# Mutational analysis of a minibinder against a YafO family toxin

The target was a type II toxin-antitoxin system YafO family toxin from Aeromonadaceae.

Target sequence: MKITRVVSYDAMFRADLTDDPELEASKTQLLKDFKAYLQRGQHLYTKPTGIFGRDELYDHPDTPSSVKAAKLRHVHVLPLSTLSVSYRGFKYRQTSDVHLVYCIDELKGHACVIALLKPGHAMARNALFLRRLAEIAEQFFNR

Starting binder sequence: SEEEENHIEFFREEMEDVIVQLRKVLADVRGGKANLDIVRKFIVDIREGAREMEKMIADNVDDKDAQKMLYDKIDEIAELIAQIEEAMQ

This is the structural model for those sequences.
């Protein structure tokens, strides 16, 4: 069975998307795919037609405790060329350097898409930046 | 439970896709078409992913019949890898 979620999009995410012409050109499909991804239980799997790979919390030992408390998630957005590569292995293990950052209010069944990180790994190492994302998540949970 | 059913569907779909890929790899190796360095790296990745998936099944699936079905797929993956490795010799 699937969990239906209401999805909102932060101003930061909208700006990030606009700044990337390739992703902006395909944004309607990206957003449709992400909503479907959440409806299937986002922490567990991706759809065969989806462009989403590995999905994790920001929960590195060096991650500030306030960021861990915000339960920020990121999912790797895979390029279409990667999806056509033979011998690709398990889809859930695939990574990219484009990360869609989001959070979920499980009690309300709402989600907030916060940011699109490119380059994802380097930006995720910036603790001040992660703190800003966590503040957006905290505001979402309090509304 | 709905959450458990979603876990089962996810594990089954992921493993079925990998099984299809492994059968193609086996055919490619037997036909002399495969780059063996790429195949070796693929096998390492599949083993790591299957070990991770086995832990997720143990942690998230209580239904014993579903567990058996899923662990049977893990065994099928291991068997296909063994066949590929034999074909590479």
């Amino acid at each position: 069975m699937k969990i239906t979620r209401v999805v909102s999009y932060d101003a930061m995410f909208r700006a990030d998307l606009t700044d990337d012409p390739e992703l902006e050109a395909s944004k309607t499909q990206l957003l449709k795919d992400f909503k479907a991804y959440l409806q299937r239980g986002q922490h567990l799997y991706t759809k065969p037609t989806g462009i989403f790979g590995r999905d994790e919390l920001y929960d590195h030992p060096d991650t500030p405790s306030s960021v861990k408390a915000a339960k920020l998630r990121h999912v790797h957005v895979l390029p279409l060329s990667t999806l056509s590569v033979s011998y690709r292995g398990f889809k859930y293990r695939q990574t990219s350097d484009v990360h869609l950052v989001y959070c979920i209010d499980e009690l309300k069944g709402h989600a907030c898409v916060i940011a699109l990180l490119k380059p994802g790994h380097a930006m995720a190492r910036n603790a001040l930046f992660l703190r800003r994302l966590a503040e957006i998540a905290e505001q979402f949970f309090n509304r | 439970s709905e959450e458990e059913e979603n876990h089962i569907e996810f594990f089954r779909e992921e493993m079925e896709d990998v099984i299809v890929q492994l059968r193609k790899v086996l055919a490619d190796v037997r036909g002399g078409k495969a780059n063996l360095d790429i195949v070796r790296k693929f096998i390492v990745d599949i083993r790591e992913g299957a070990r991770e998936m086995e832990k997720m099944i143990a942690d998230n699936v209580d239904d014993k019949d579903a567990q058996k079905m899923l662990y049977d797929k893990i065994d099928e993956i291991a068997e296909l890898i063994a066949q590929i490795e034999e074909a590479m010799q």

All structures and binding outcomes described here were predicted computationally, and none was measured.

## Round 1: Gly49Phe

The binder mutation Gly49Phe was predicted to be strongly deleterious relative to the starting design. Gly49, in helix 2, had formed a backbone hydrogen bond with target Tyr92, and the variant could not be placed reliably on the target. Such a close backbone approach probably left no room for a phenyl ring. The starting design remained the running best.

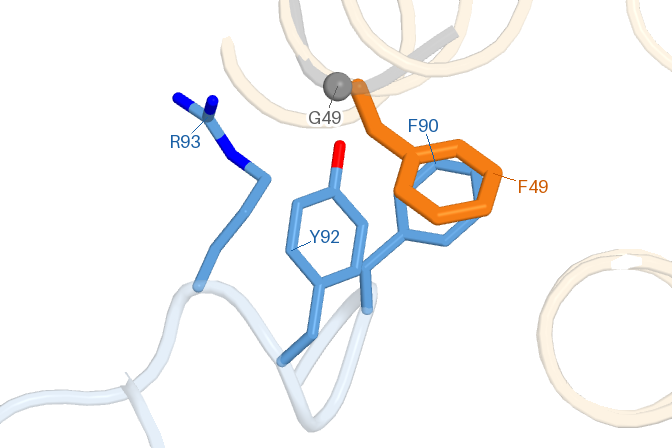
Gly49Phe overlaid on the earlier pose near target Phe90, Tyr92 and Arg93, with the old side chain in gray, the new one in orange and target residues in blue. Here and below, any dashes link polar atoms that lie close in one sampled model; the discussion ignores those that don't recur across predictions.

## Round 2: Asp28Met

Asp28Met, in helix 1, was predicted to be neutral and was not retained. The aspartate had hydrogen-bonded to target Tyr87, whereas methionine lay against the same residue. Tyrosine offers both a hydroxyl and an aromatic face, so nonpolar contact may have compensated for the lost bond.

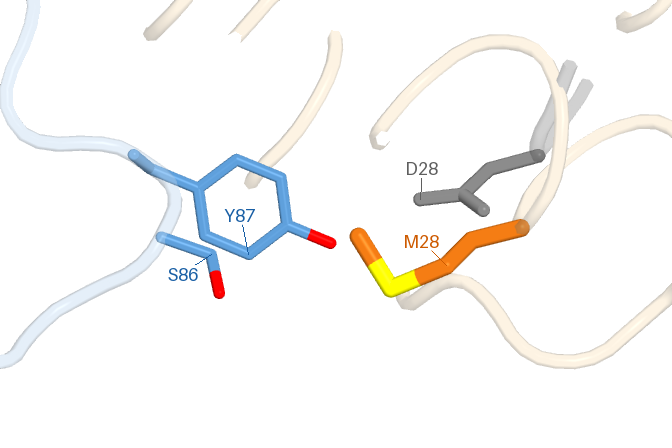
Asp28Met beside target Ser86 and Tyr87.

## Round 3: Glu2Ile, Glu14Trp, Val18Trp, Ile46Tyr

Together, Glu2Ile, Glu14Trp, Val18Trp and Ile46Tyr were strongly disfavored by the calculation and were discarded. Binder Glu2 had only grazed target Ile3, but binder Glu14, Val18 and Ile46 had all contacted target Phe90, with Glu14 also hydrogen-bonding to the backbone of target Lys91 and Tyr92. No dependable binding mode emerged. Large aromatics may have crowded the space around target Phe90, although no single mutation could be blamed.

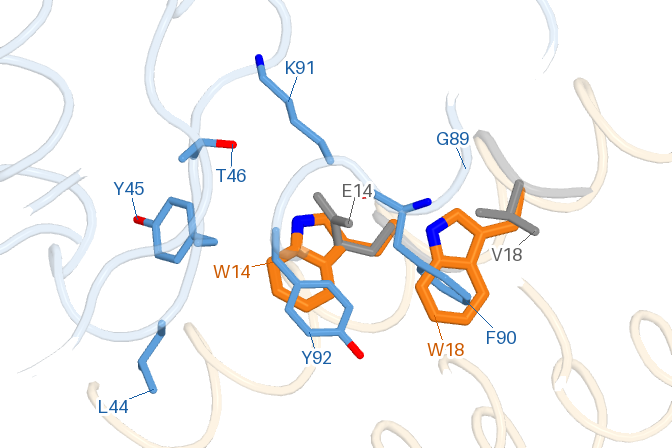
Glu14Trp and Val18Trp superimposed on the earlier pose, with target Tyr45, Phe90, Lys91 and Tyr92.

## Round 4: Ala34Arg

Ala34Arg, in a binder loop, was expected to leave affinity essentially unchanged. Alanine had scarcely reached target Tyr87, while arginine both rested against it and hydrogen-bonded to it. Binder His7 also gained contact with target Tyr45, but binder Asp28 lost its hydrogen bond to target Tyr87, possibly offsetting the gains. The mutation was not kept.

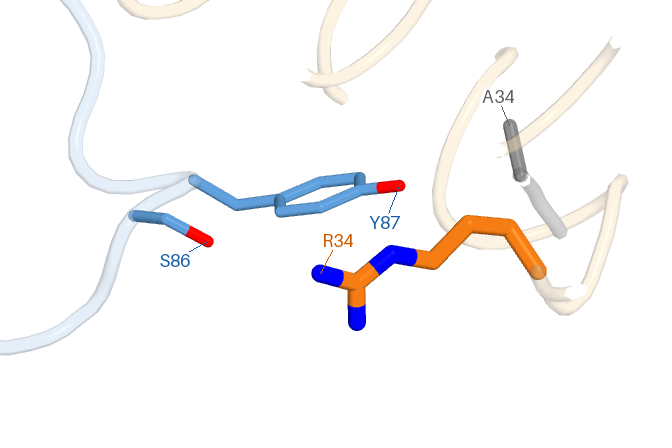
Ala34Arg with target Ser86 and Tyr87.

## Round 5: Glu14Ile, Asp28Val, Phe42Ser, Asp45Tyr

The combination of Glu14Ile, Asp28Val, Phe42Ser and Asp45Tyr was computed to be highly unfavorable and was dropped. It removed the binder groups that had hydrogen-bonded to the target backbone (Glu14), engaged target Tyr87 (Asp28 and Phe42) and formed a salt bridge with target Arg93 (Asp45). The resulting complex was uncertain, plausibly because support was withdrawn along this whole stretch of the target.

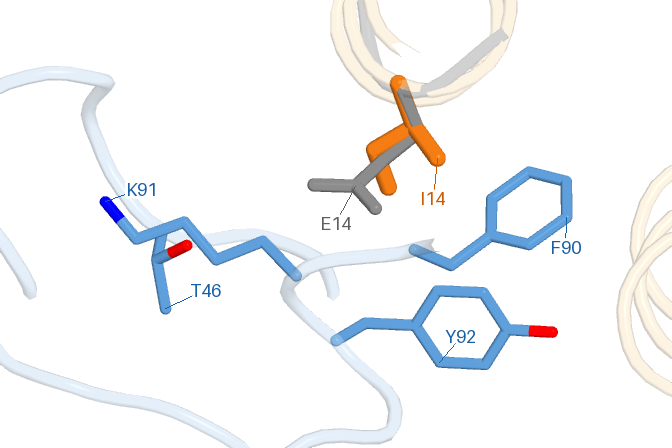
Glu14Ile placed on the earlier pose, near target Phe90, Lys91 and Tyr92.

## Round 6: Glu9Lys, Gln21Ser, Val25Phe, Met56Trp

A variant carrying Glu9Lys, Gln21Ser, Val25Phe and Met56Trp was expected to reduce affinity sharply and was rejected. Binder Gln21 had hydrogen-bonded to the backbone of target Arg88 and Gly89. Binder Val25 and Met56 had lain against target Tyr87 and Tyr92, respectively, and binder Glu9 had been peripheral. Serine may have been too short to reach the backbone, or the aromatics too bulky, but no trustworthy complex was available to check.

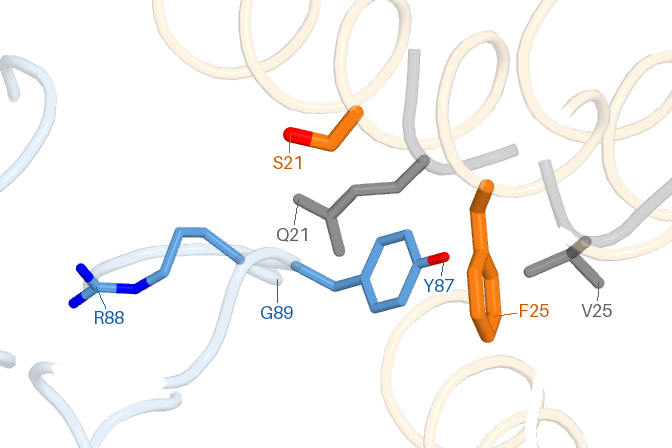
Gln21Ser and Val25Phe with target Tyr87, Arg88 and Gly89.

## Round 7: Asp45Lys

The helix 2 charge reversal Asp45Lys was predicted to be neutral and was not adopted. The salt bridge to target Arg93 gave way to faint contact with target Tyr87 and Arg88, and binder Glu52 lost its hydrogen bond to target Tyr92. Binder Glu48 and Glu52, which also paired with target Arg93, may have cushioned the change.

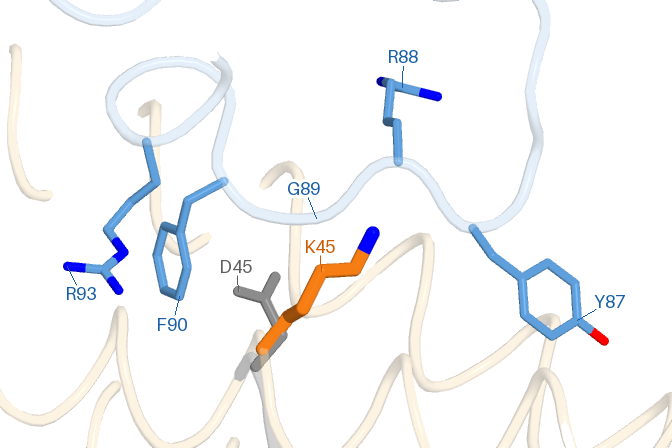
Asp45Lys near target Tyr87, Arg88 and Arg93.

## Round 8: Glu9Asp, Glu14Tyr, Val39Ala, Met56Asp

Glu9Asp, Glu14Tyr, Val39Ala and Met56Asp were jointly disfavored by the calculation, leaving the running best unchanged. Binder Glu9 and Val39 had made only marginal contacts, and the variant's placement was unreliable. Likely, though unisolated, causes were the loss of binder Glu14's bonds to the target backbone and the replacement of methionine by a charge beside the ring of target Tyr92.

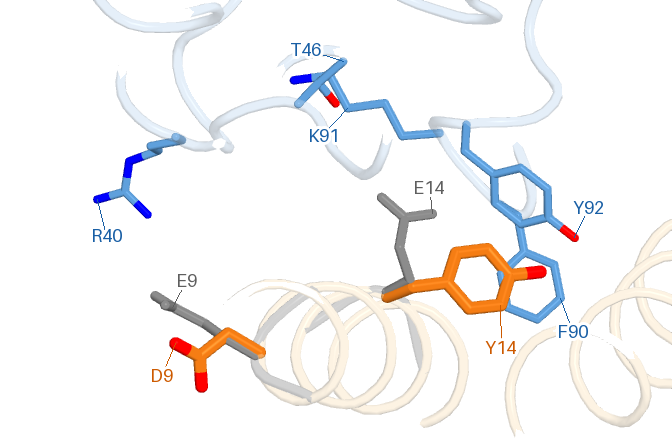
Glu14Tyr and Glu9Asp overlaid on the earlier pose, with target Arg40, Phe90, Lys91 and Tyr92.

## Round 9: Gln21Met, Val25Arg, Phe42Tyr, Ile46Tyr

Introducing Gln21Met, Val25Arg, Phe42Tyr and Ile46Tyr was predicted to be severely deleterious, and the set was discarded. The original residues had lined the target loop from Tyr87 to Phe90, whereas the variant had no well-defined position. Methionine cannot reproduce glutamine's side-chain hydrogen bonds, and the other mutations all added bulk, so both polar pairing and fit may have suffered.

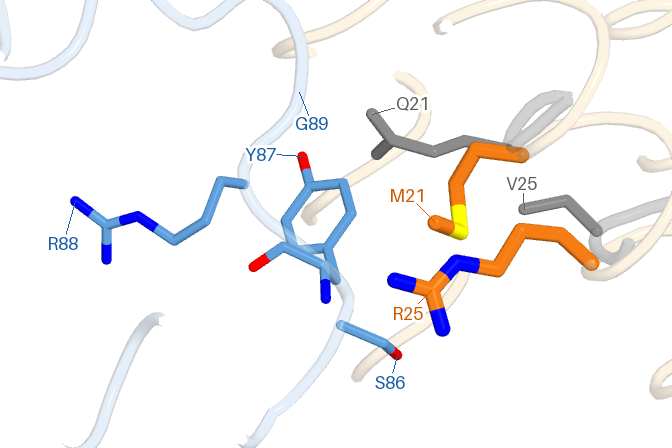
Gln21Met and Val25Arg alongside target Ser86 to Gly89.

## Round 10: Ile46Leu

The calculation neither favored nor disfavored Ile46Leu, which was not carried forward. Like isoleucine, leucine at this helix 2 position sat against target Gly89 and Phe90. The site appeared to tolerate different branching when size and hydrophobicity were conserved.

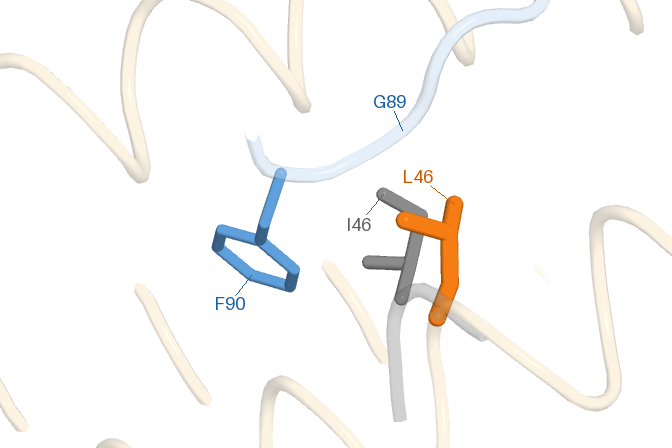
Ile46Leu with target Gly89 and Phe90.

## Round 11: Glu3Leu

Glu3Leu, near the start of helix 1, was computed to be neutral and was set aside. A glancing contact with target Leu44 was exchanged for equally light ones with target Arg40 and Gly41. The leucine was probably too peripheral to bury useful surface.

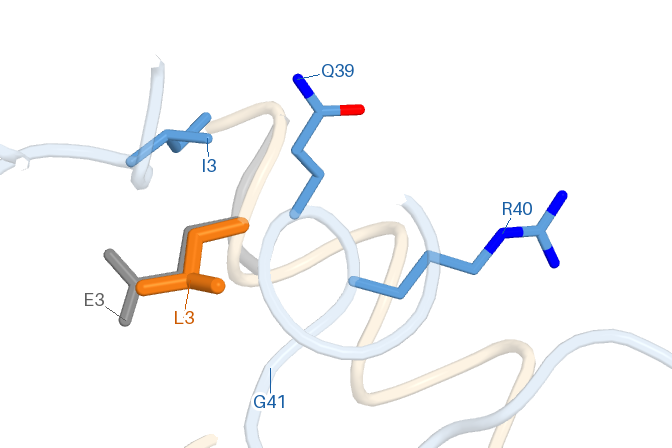
Glu3Leu near target Arg40 and Gly41, with the old binder superimposed on the new pose.

## Round 12: Ile46Lys

Ile46Lys was expected to reduce affinity greatly and was rejected. Isoleucine had provided a nonpolar surface for target Gly89 and Phe90, and the lysine variant yielded no credible complex. Given the tolerance for leucine, the likely cost was burying a charge in a hydrophobic site.

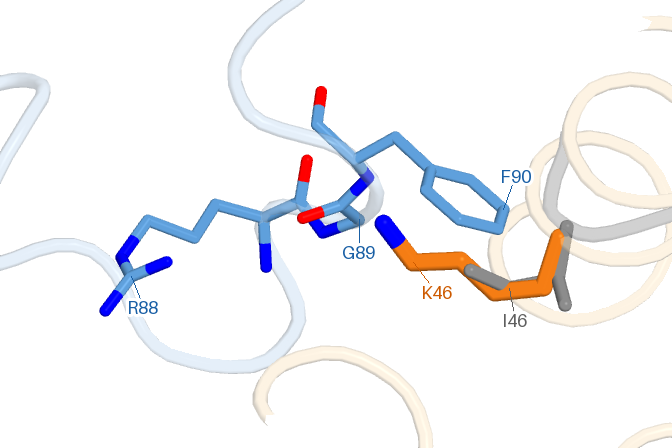
Ile46Lys laid over the earlier pose, beside target Arg88, Gly89 and Phe90.

## Round 13: Val18Phe

Val18Phe was computed to be very unfavorable and was not kept. The valine, in helix 1, had nestled against target Phe90, but with phenylalanine the binding mode became uncertain. Because both residues are hydrophobic, size was the probable obstacle, consistent with the tryptophan-containing variant of round 3.

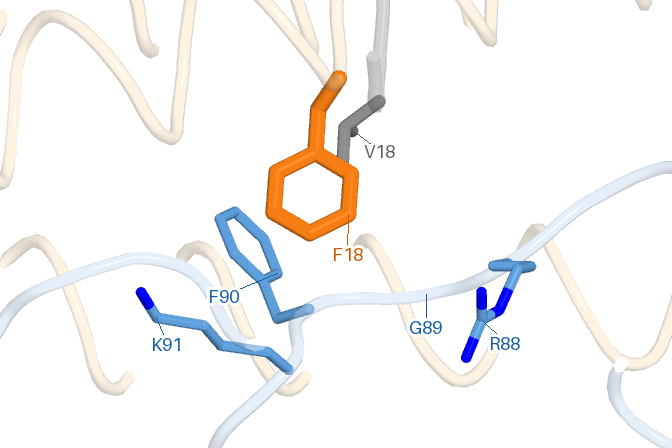
Val18Phe with target Arg88 to Lys91.

## Round 14: Asn6Asp, Glu13Asp, Glu14Lys, Val25Met

As a group, Asn6Asp, Glu13Asp, Glu14Lys and Val25Met were predicted to be deleterious, so the starting design remained the running best. Binder Asn6 and Glu13 had only brushed target Arg40, and binder Val25 had contacted target Tyr87. The variant could not be positioned with confidence. Lysine at binder position 14 cannot accept backbone hydrogen bonds as glutamate can, a plausible explanation that was not tested alone.

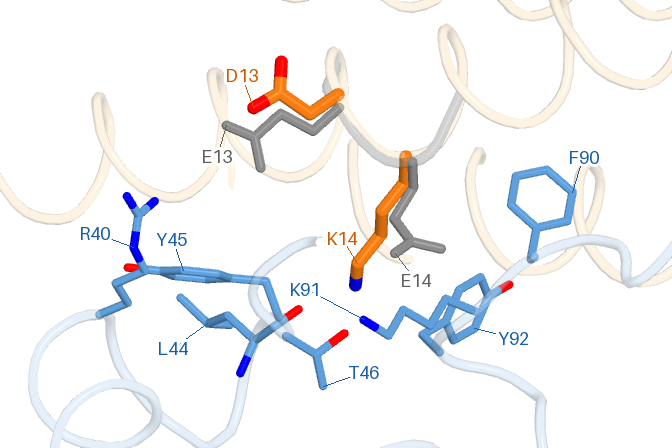
Glu14Lys and Glu13Asp overlaid on the earlier pose, with target Arg40, Tyr45, Lys91 and Tyr92.

## Round 15: Asn6Met

No appreciable change in affinity was predicted for Asn6Met, and it was not retained. Asparagine, early in helix 1, had skimmed target Arg40, and methionine added only a slight contact with target Ile3. As in round 11, extra hydrophobicity at the rim seemed to contribute little.

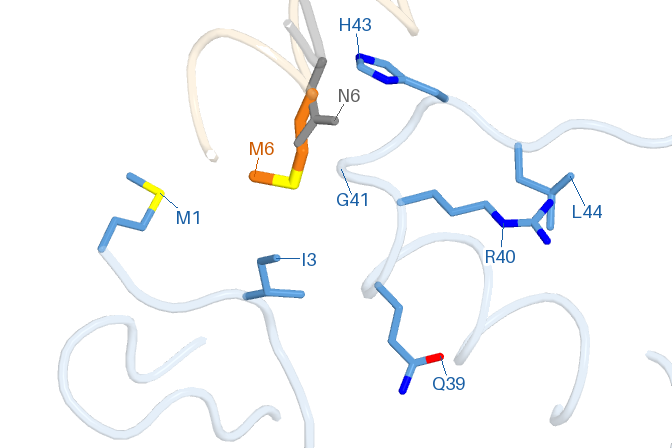
Asn6Met near target Ile3 and Arg40.

## Round 16: Glu13Asp

On its own, Glu13Asp was predicted to be strongly beneficial, and the variant became the running best. Glutamate had made minimal contact with target Arg40, whereas the shorter aspartate settled against target His43. The binder shifted on the target, and binder Asp17 lost its salt bridge with target Arg88. Since charge was conserved, the gain may have come from better overall seating, although the contacts did not fully explain its size. In round 14, the accompanying mutations had presumably masked this benefit.

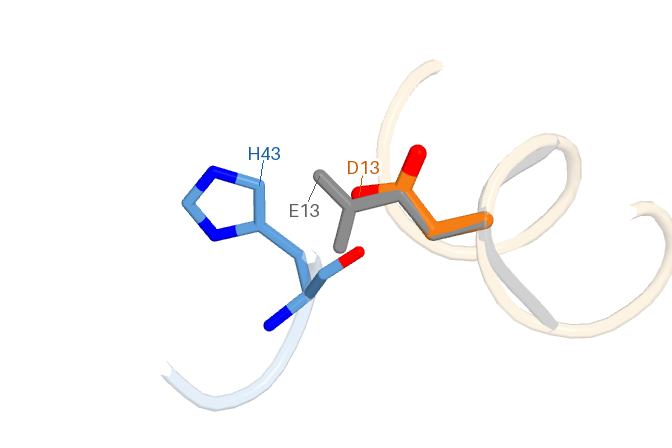
Glu13Asp beside target His43, with the old binder overlaid on the new pose.

## Round 17: Ala50Val

Added to the new running best, Ala50Val was disfavored by the calculation and was dropped. Both alanine and valine at this helix 2 position contacted target Phe90, so no lost contact accounted for the result. The branched side chain may have crowded the ring or suited the helix less well.

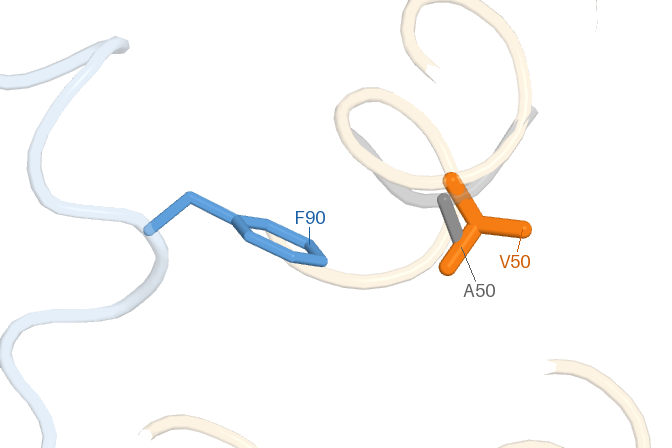
Ala50Val beside target Phe90, with the old binder placed on the new pose.

## Round 18: Asp45Asn

Asp45Asn was expected to reduce affinity and was not adopted. The uncharged amide kept only a tenuous contact with target Arg93 in place of the salt bridge. Charge loss alone was an incomplete explanation, because lysine had been tolerated here in round 7. The bridge may have mattered more in the shifted pose that followed Glu13Asp.

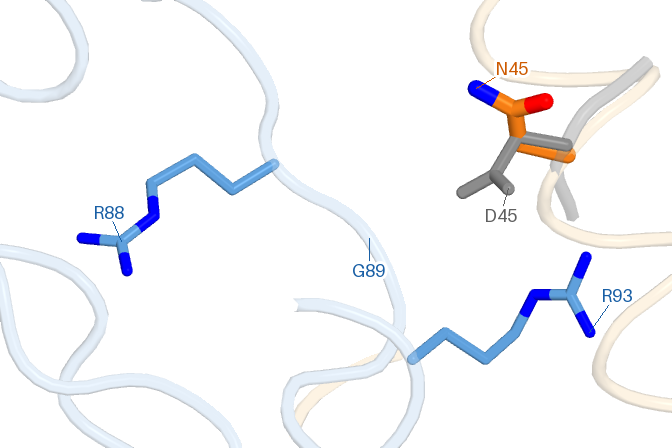
Asp45Asn with target Arg88, Gly89 and Arg93.

## Round 19: Met15Leu, Val25Ala, Ile38Leu, Glu52Asp

Met15Leu, Val25Ala, Ile38Leu and Glu52Asp were together computed to be favorable, and all were carried into the running best. Binder Leu15 rested against target Phe90, which methionine had hardly reached. Target Tyr87 kept its contact with binder position 25, lost steady contact with position 38 and gained one with binder Val39. Binder Asp52 preserved the salt bridge to target Arg93 but no longer lay against target Tyr92. A closer fit around target Phe90 and Tyr87 may have been responsible, but no mutation could be credited individually.

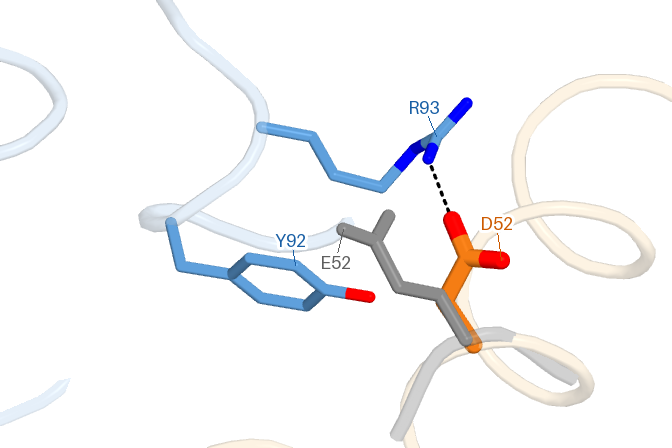
Glu52Asp with target Tyr92 and Arg93.

## The best design and what the target favored

The round 19 variant was the best overall and was expected to enhance affinity greatly over the starting design. It carried Glu13Asp, Met15Leu, Val25Ala, Ile38Leu and Glu52Asp.

Final binder sequence: SEEEENHIEFFRDELEDVIVQLRKALADVRGGKANLDLVRKFIVDIREGARDMEKMIADNVDDKDAQKMLYDKIDEIAELIAQIEEAMQ

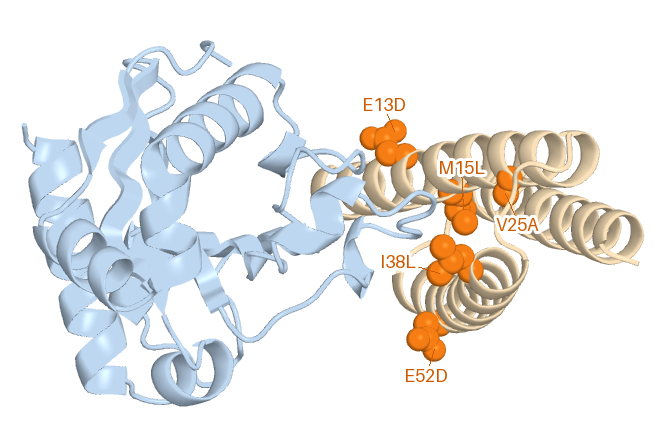
The whole final complex, with the target in pale blue, the binder in pale orange and side chains that differ from the start as orange spheres.

The confidently predicted final interface placed binder helices 1 and 2 against the target segment from Tyr87 to Arg93. The predictions favored a closely fitted nonpolar surface for target Phe90, supplied by binder Leu15, Val18, Ile46, Ala50 and Met53, with leucine also tolerated at position 46. Target Tyr92 was held by binder Phe10, Met53 and Met56 and by the backbone of binder Gly49. The surroundings of target Tyr87, formed by binder Ala25, Asp28, Val39 and Phe42, appeared more adaptable.

Among polar groups, the favored designs kept binder Glu14 and Gln21 hydrogen-bonded to the target backbone. Every variant replacing either was disfavored, though always alongside other mutations. Acidic residues at binder positions 45, 48 and 52 paired with target Arg93. The short aspartate at binder position 13, which lay against target Tyr45 in the final model, gave the only predicted gain traceable to one mutation.

The predictions argued against added bulk at binder positions 18, 49 and 50, lysine at position 46 and, once Asp13 was present, asparagine at position 45. Hydrophobic side chains at the peripheral binder positions 3 and 6 brought no predicted benefit.